Substitutions in an antibody Fv against a peptidyl-prolyl cis-trans isomerase

The target was a peptidyl-prolyl cis-trans isomerase from Bacteroidota: MSGKIEAQKTAGAAFMAENISKPGVKELPGGIQYEVIKEGTGAMPLVSESVKAHYKGTLLDGKEFDNSFKRGQPFTAPLRALIKGWQVALPMMKEGSHWRLWIPSDLAYGDRGAGNDIPGGATLVFEVELLEVVK

The starting Fv, numbered sequentially along each chain: VH: QVQLVQSGAEVKKPGASVKVSCKASGYTFTNYYIHWVRQAPGQGLEWMGYIIPSDGKTNYHQNFKDRVTMTRDTSISTAYMELSRLRSDDTAVYYCARSPAFMDEHHALDPWGQGTTVTVSS VL: DIVMSQSPSSLSASVGDRVTITCKSSQSIYDDLFGQYVLAWYQQKPGKSPKLLIYWADILESGVPDRFSGSGSGTDFTLTISSLQPEDFATYYCQQSESGITFGQGTKLEIK

In silico complex, binder last:
Amino acid sequence: MSGKIEAQKTAGAAFMAENISKPGVKELPGGIQYEVIKEGTGAMPLVSESVKAHYKGTLLDGKEFDNSFKRGQPFTAPLRALIKGWQVALPMMKEGSHWRLWIPSDLAYGDRGAGNDIPGGATLVFEVELLEVVK
Amino acid sequence: QVQLVQSGAEVKKPGASVKVSCKASGYTFTNYYIHWVRQAPGQGLEWMGYIIPSDGKTNYHQNFKDRVTMTRDTSISTAYMELSRLRSDDTAVYYCARSPAFMDEHHALDPWGQGTTVTVSS
Amino acid sequence: DIVMSQSPSSLSASVGDRVTITCKSSQSIYDDLFGQYVLAWYQQKPGKSPKLLIYWADILESGVPDRFSGSGSGTDFTLTISSLQPEDFATYYCQQSESGITFGQGTKLEIK
Repeated sequence: MSGKIEAQKTAGAAFMAENISKPGVKELPGGIQYEVIKEGTGAMPLVSESVKAHYKGTLLDGKEFDNSFKRGQPFTAPLRALIKGWQVALPMMKEGSHWRLWIPSDLAYGDRGAGNDIPGGATLVFEVELLEVVK
Repeated sequence: QVQLVQSGAEVKKPGASVKVSCKASGYTFTNYYIHWVRQAPGQGLEWMGYIIPSDGKTNYHQNFKDRVTMTRDTSISTAYMELSRLRSDDTAVYYCARSPAFMDEHHALDPWGQGTTVTVSS
Repeated sequence: DIVMSQSPSSLSASVGDRVTITCKSSQSIYDDLFGQYVLAWYQQKPGKSPKLLIYWADILESGVPDRFSGSGSGTDFTLTISSLQPEDFATYYCQQSESGITFGQGTKLEIK
């Protein structure tokens, strides 16, 4: 019998297998999937650079674990300080873009999870507005 | 401006308990761990544990597990640390400090409260 | 607990000097999930609470002057002040958070 972590990974893999067939969904290295909601026109960040972004994060069941819009301010940080999935995806985004990302657990919080809201093995959904590439 | 403001200095006798408060402002209280760290006079920093404000779960350092209780009241964005059965070597400055729970969960502590001096003397 | 050993315990230096402070962990503090070492550096001035300088071993906290930098890998880590200023008189602490939290014993930096 699978543990709770294996159940999360299995549900995530099943979701991602179906999700890739939806119109507009594309794949990045590591099994990340994305959808362009709005394409920007500015520069693309390097992993060595910082980004300023708004984001909303949910589990696959829609439960929200974080939302920078609700905090009333954008998030600014070096890409190297963030989960691996963002380090892969954000360099592919132009400044001004708004993407939806589906990130497998091994590029997010893995078997450990995060806080009390993200269980181990969870696939995460982000909406990301890349506001600024900070050089 | 993110702030942690602690309750005032305390003088206690051995065997008593002390409860220190830490009021948070300028951020979403439930998105960050609250840690407690103490510093005896002339000494370094000693981590006591943390609390997760969203559900109240705690992680205590083994040296304090039998004597410390960390709690919080999310309605007023305030964390509490209570240390019981005080000894003279519990004389220290007690700090609260926060660390992020998401995105950049590194447990580096920023900001720190101003500190609360607890003096335990007979 | 993971023991964090700082050296030196104290040092004196002149304004403009390059200063290095080292910190050694008793075991690896590498976080495989983030691909980073879970090490922070703090500055504490007399009578004040500590101030975060560096996290993830080499990432400078916002608002910290760029004369401060961190480096290291494995179990050996270094805080560098490239050109010492009078306001850098303080005690410096390293911290690991891979397994619980432990701090180094501190390094007192005095300005000549």

Every structure and every effect on binding described here was computed, not measured.

1. The thing to know about light-chain p.Leu33Glu is that it left the predicted interaction essentially alone. In CDR-L1, the leucine had rested against target Tyr109, Gly110 and Arg112, and glutamate kept only the Gly110 contact. Elsewhere, hydrogen bonds appeared from the light-chain Phe34 backbone to target Gln87 and from light-chain Trp56 to the target Ala81 backbone, while heavy-chain Asp55 lost its bond to target Asn116. Gains and losses may have cancelled, and the starting design remained the baseline.

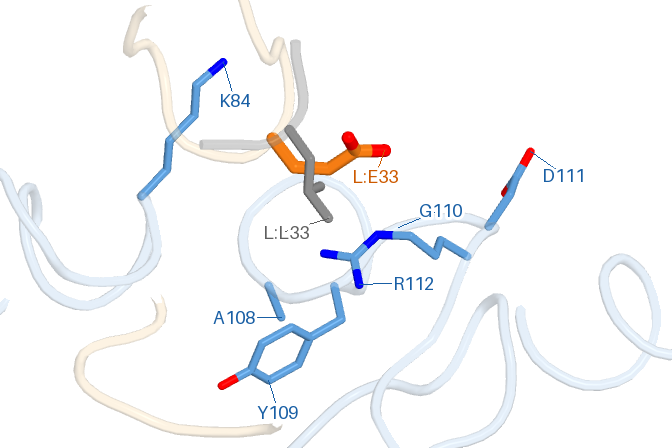
Light-chain p.Leu33Glu, with the old side chain in gray, the new one in orange and target residues, including Tyr109, Gly110 and Arg112, in blue. These views use one predicted model apiece and draw its polar contacts as dashes; a bond that most other predictions lack is treated as absent in the text.

2. Under heavy-chain p.Asp55Ser, predicted affinity went down. This CDR-H2 aspartate had both leaned on target Asn116 and hydrogen-bonded to it. Serine may be too short to maintain that contact, although the variant could not be placed reliably on the target. Aspartate stayed.

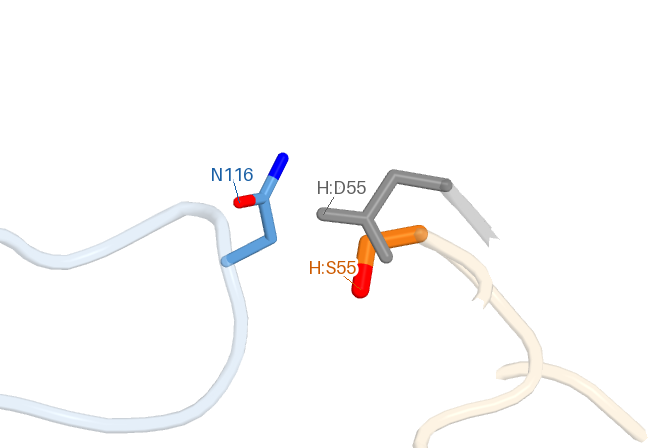
Heavy-chain p.Asp55Ser beside target Asn116.

3. In the modelled complex, the heavy-chain p.Asp55Asn variant bound about as favorably as the baseline. Asparagine lost the hydrogen bond but still lay against target Asn116. Taken with the serine result, this suggested that size and shape mattered more here than the charge or the bond. The baseline was unchanged.

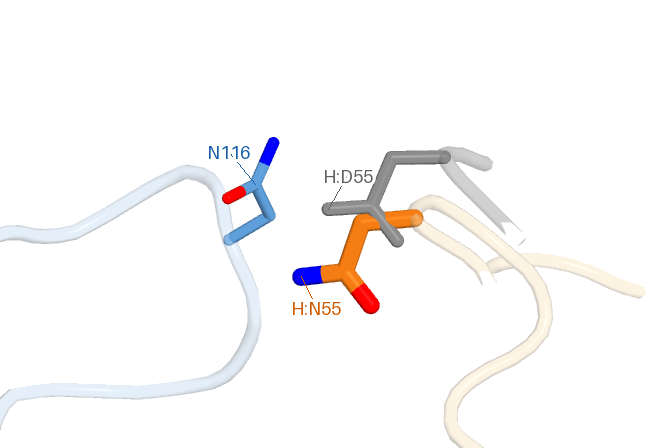
Heavy-chain p.Asp55Asn beside target Asn116.

4. The point about heavy-chain p.Met103Asp is that it greatly weakened the predicted interaction. From CDR-H3, the methionine had nestled among target Tyr55, Phe75, Trp86 and Phe126, with its backbone hydrogen-bonded to target Tyr109. No dependable structure emerged for the variant, but stripping water from a carboxylate to bury it among aromatic rings would probably be costly. The substitution was dropped.

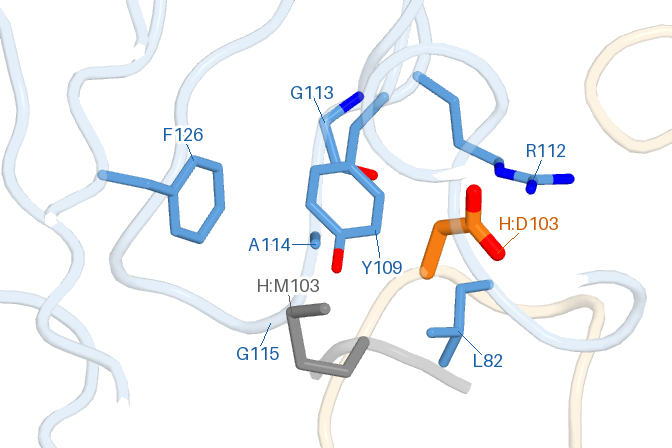
Heavy-chain p.Met103Asp, overlaid on the earlier design's pose, with target residues including Leu82, Tyr109 and Phe126.

5. With light-chain p.Asp31Gln, computed affinity fell. The aspartate in CDR-L1 had formed a salt bridge with target Arg112. Glutamine can hydrogen-bond but carries no charge, so loss of the ion pair was the likely cause, though the variant's placement was uncertain. The baseline kept its aspartate.

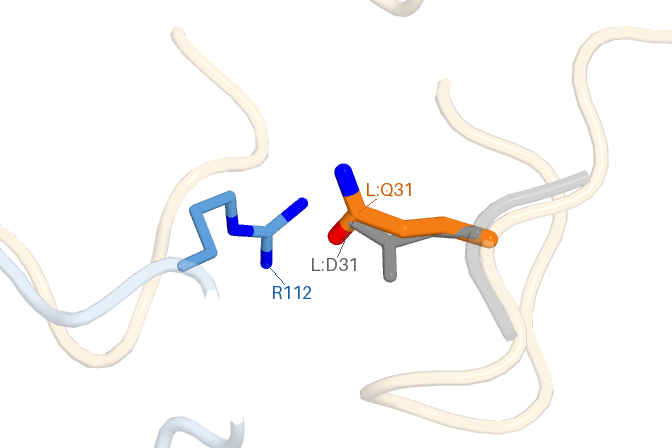
Light-chain p.Asp31Gln, overlaid on the earlier design's pose, near target Arg112.

6. The light-chain p.Gly35Asp variant was predicted to bind more favorably than the baseline. Glycine at this CDR-L1 position had only grazed target Lys84, whereas aspartate lay against the lysine and formed a salt bridge with it. The gain plausibly came from giving a nearby positive charge a partner where there had been no side chain. This variant became the baseline.

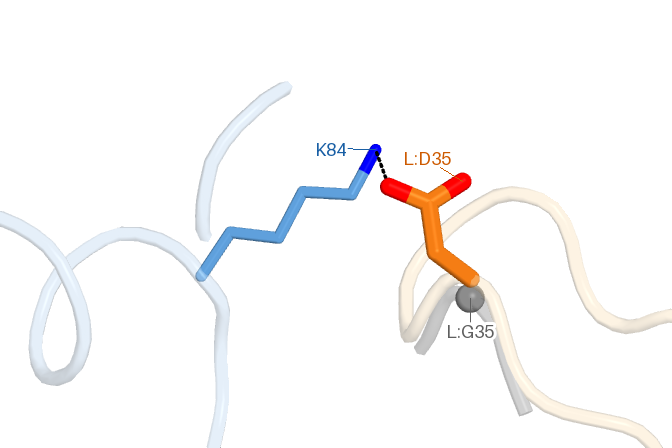
Light-chain p.Gly35Asp beside target Lys84.

7. Repeated on the new baseline, light-chain p.Asp31Gln sharply weakened the predicted interaction. It again removed the charge that paired with target Arg112, and again no trustworthy arrangement of the complex emerged. The added bridge to target Lys84 apparently could not stand in for this one, and the substitution was discarded.

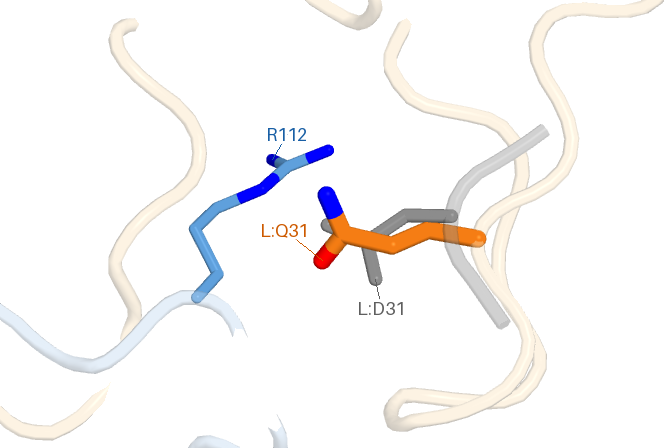
Light-chain p.Asp31Gln beside target Arg112.

8. Under heavy-chain p.Ala101Asp, predicted affinity held steady. The CDR-H3 alanine had made only glancing contact with target Ala114 and Gly115, and aspartate added a hydrogen bond to the Gly115 backbone. That bond may have merely repaid the cost of drawing a charged group partly out of water. The substitution was not carried forward.

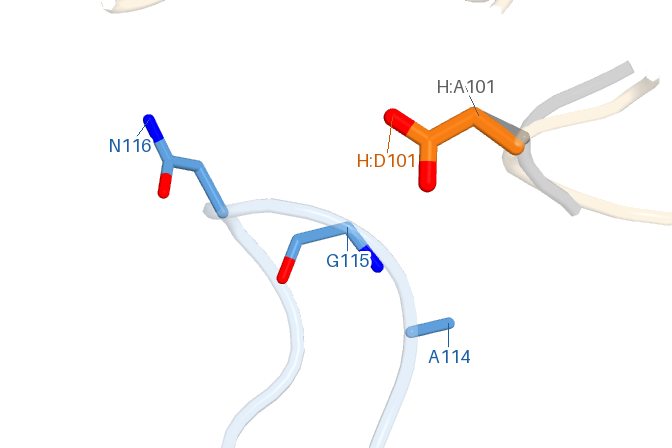
Heavy-chain p.Ala101Asp with target Ala114, Gly115 and Asn116.

9. In the modelled complex, the variant combining heavy-chain p.Phe102Tyr and p.Met103Leu bound more favorably than the baseline. In the baseline's CDR-H3, Phe102 had rested on target Ala114. Tyrosine also reached target Phe65, Asp66 and Ile118, and hydrogen-bonded to target Asp117 and, through its backbone, to Tyr109. Leucine kept methionine's contacts with target Tyr55, Trp86 and Phe126 and the backbone bond to Tyr109. It added contacts with target Phe75 and Ile83, including a backbone-to-backbone hydrogen bond with the latter. Elsewhere, heavy-chain Ile52 met target Asn116, heavy-chain Asp104 met target Phe75, and heavy-chain Glu105 formed a salt bridge with target Arg112. A branched side chain in the aromatic pocket and a hydroxyl beside it may have seated the loop better, but neither could be credited alone. Both entered the baseline.

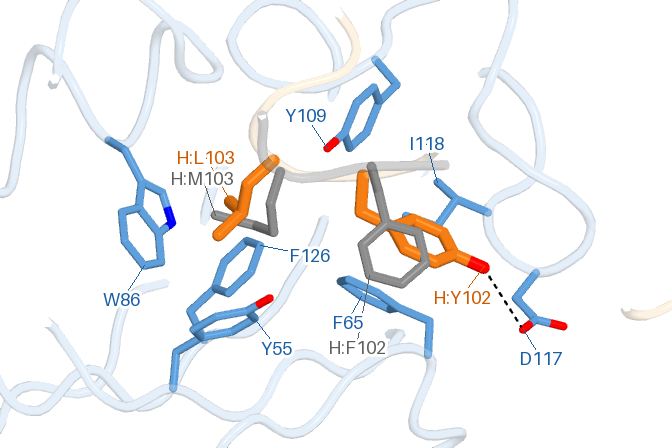
Heavy-chain p.Phe102Tyr and p.Met103Leu with target Tyr55, Phe65, Trp86, Tyr109, Asp117, Ile118 and Phe126.

10. The thing to know about heavy-chain p.Ile52Thr with light-chain p.Leu33Trp is that the pair severely weakened the predicted interaction. The CDR-H2 isoleucine had lain against target Gly115 and Asn116, and the CDR-L1 leucine against target Tyr109 and Arg112. Threonine offers less nonpolar surface and tryptophan might crowd its neighbors, but the variant's geometry was unresolved and the two effects could not be separated. Neither was kept.

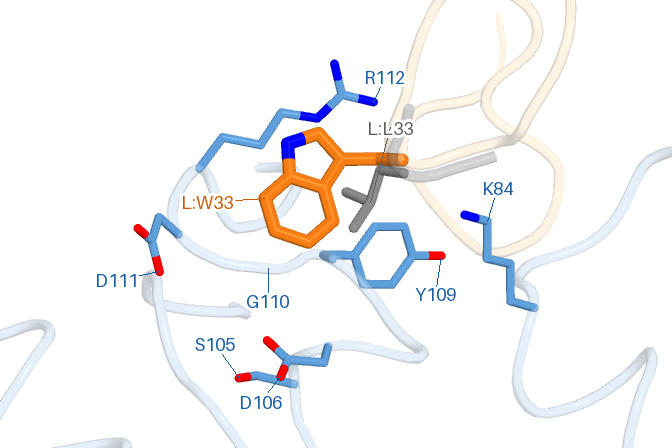
Light-chain p.Leu33Trp with target residues including Tyr109, Gly110 and Arg112.

11. Under light-chain p.Phe34Thr, expected affinity went down. The CDR-L1 phenylalanine had covered target Leu82 and Ile83, whereas threonine only brushed target Lys84 and Arg112. Heavy-chain Ile52 also lost contact with target Asn116. A small polar side chain probably left that hydrophobic patch uncovered, and the baseline stood.

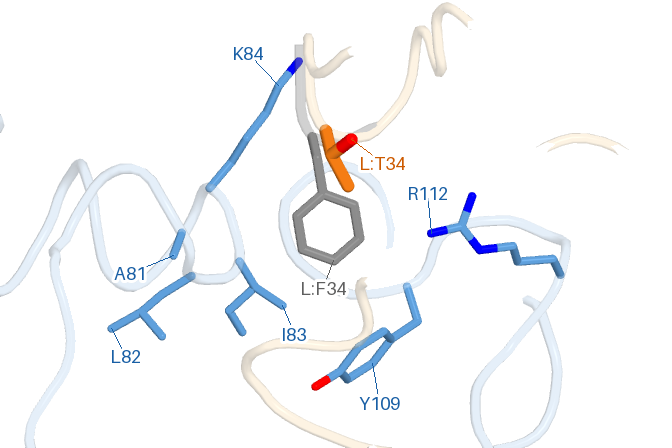
Light-chain p.Phe34Thr with target residues including Leu82, Ile83, Lys84 and Arg112.

12. The variant carrying light-chain p.Asp35Tyr and p.Ile59Trp was computed to bind far less favorably than the baseline. Tyrosine removed the charge that paired with target Lys84, while tryptophan put a bulky ring where the CDR-L2 isoleucine had fitted against target Arg80 and Ala81. Step 6 made the lost salt bridge a reasonable suspect, but with two changes and no reliable structure, the cause stayed open. Both were dropped.

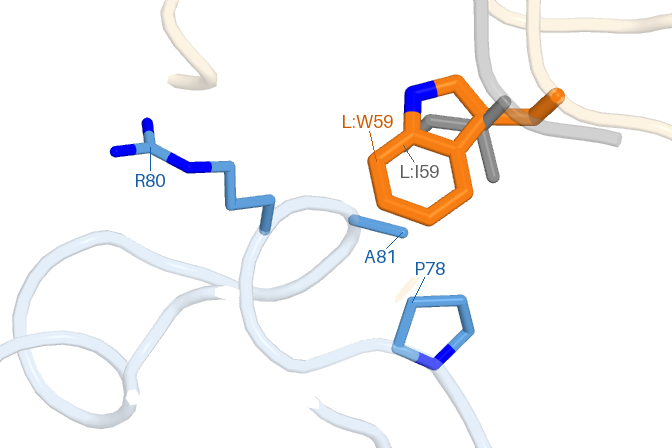
Light-chain p.Ile59Trp with target Pro78, Arg80 and Ala81.

13. The point about heavy-chain p.Ala101Ile is that it strengthened the predicted interaction. Isoleucine settled against target Ala114, which alanine had scarcely reached, and heavy-chain Asp104 gained contact with target Leu82. In exchange, heavy-chain Tyr33 lost its contact with target Gly115 and its hydrogen bond to that residue's backbone, and heavy-chain Ile52 parted from target Asn116. Since aspartate had made no difference here on an earlier baseline, nonpolar bulk seemed to be what helped. This variant became the baseline.

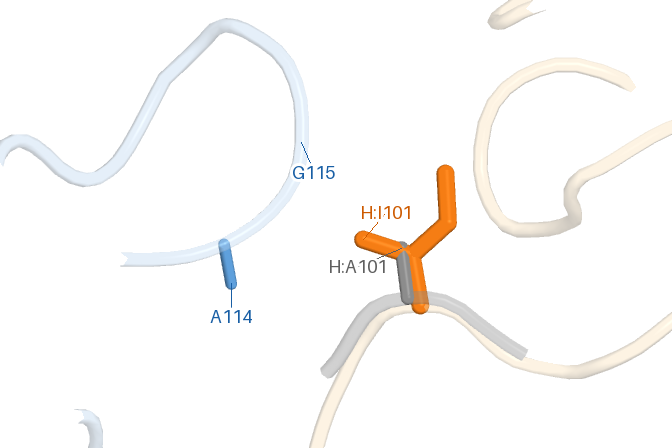
Heavy-chain p.Ala101Ile with target Ala114 and Gly115.

14. Under light-chain p.Gln36Trp and p.Ile59Glu together, predicted affinity dropped steeply. The CDR-L1 glutamine had hydrogen-bonded to the backbone of target Arg80, a residue that tryptophan only skimmed. Glutamate traded isoleucine's contact with target Ala81 for one with Pro78, stayed against Arg80 and formed a salt bridge with it. Heavy-chain Tyr102 also lost its bond to target Asp117. The new ion pair apparently could not offset these losses, although neither substitution could be blamed alone. The baseline was retained.

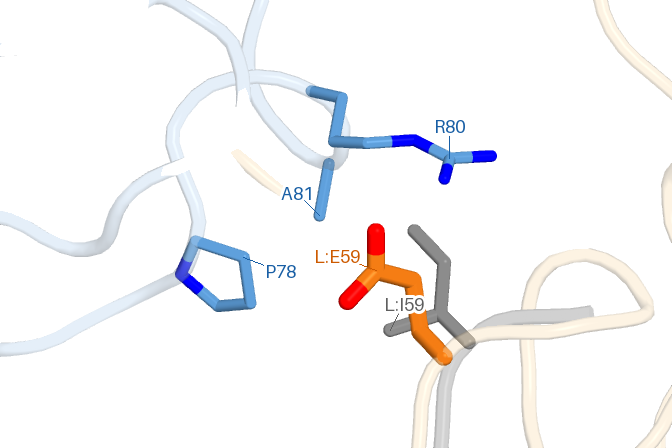
Light-chain p.Ile59Glu with target Pro78, Arg80 and Ala81.

15. In the modelled complex, the variant with light-chain p.Trp56Val and p.Ile59Phe bound less favorably than the baseline. The CDR-L2 tryptophan had lain against target Ala81 and hydrogen-bonded to its backbone, whereas valine made no lasting contact. Phenylalanine kept isoleucine's contact with target Arg80 but met Pro78 instead of Ala81. Light-chain Tyr55, in the framework, lost target Ala81 as well. Uncovering that alanine was a plausible joint cause, and neither substitution was kept.

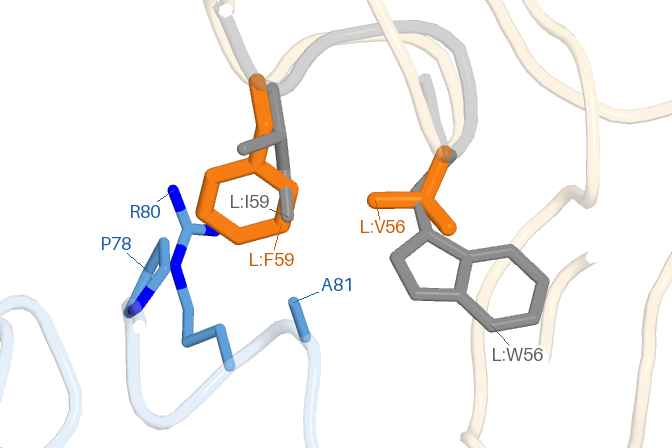
Light-chain p.Trp56Val and p.Ile59Phe with target Pro78, Arg80 and Ala81.

The best design overall was the baseline from step 13, carrying light-chain p.Gly35Asp and heavy-chain p.Ala101Ile, p.Phe102Tyr and p.Met103Leu. Its predicted binding was far better than the starting design's, and its interface was modelled with moderate confidence.

Its sequence: VH: QVQLVQSGAEVKKPGASVKVSCKASGYTFTNYYIHWVRQAPGQGLEWMGYIIPSDGKTNYHQNFKDRVTMTRDTSISTAYMELSRLRSDDTAVYYCARSPIYLDEHHALDPWGQGTTVTVSS VL: DIVMSQSPSSLSASVGDRVTITCKSSQSIYDDLFDQYVLAWYQQKPGKSPKLLIYWADILESGVPDRFSGSGSGTDFTLTISSLQPEDFATYYCQQSESGITFGQGTKLEIK

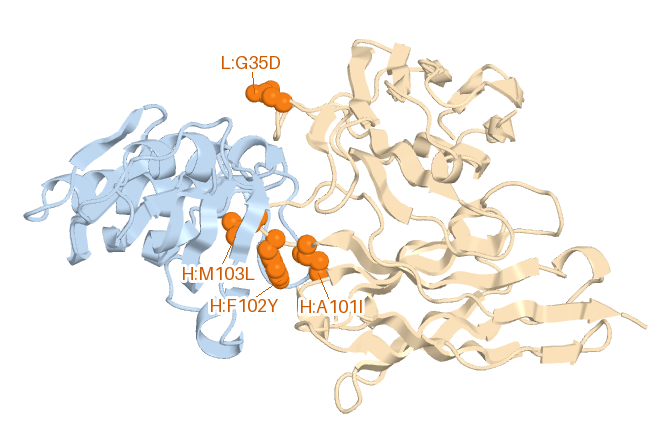
The whole final complex, with the target in pale blue, the binder in pale orange and the side chains that differ from the start as orange spheres.

Against this target, the predictions favored a largely hydrophobic stretch of CDR-H3: heavy-chain Ile101 against target Ala114, heavy-chain Tyr102 bonded to target Asp117, and heavy-chain Leu103 in the aromatic pocket, the last two tested only together. They favored acidic side chains at light-chain 31 and 35, facing target Arg112 and Lys84, and a large nonpolar one at light-chain 34, over target Leu82 and Ile83. Heavy-chain 55 accepted aspartate or asparagine, and light-chain 33 accepted leucine or glutamate. Paired substitutions argued, less firmly, for keeping heavy-chain Ile52 and for keeping light-chain Gln36, Trp56 and Ile59 around target Arg80 and Ala81.

The predictions disfavored putting a carboxylate in the aromatic pocket, neutralizing light-chain Asp31, and placing small polar residues at light-chain 34 or heavy-chain 55. An added hydrogen bond or salt bridge did not guarantee better computed binding, and had to be weighed against whatever was given up to make it.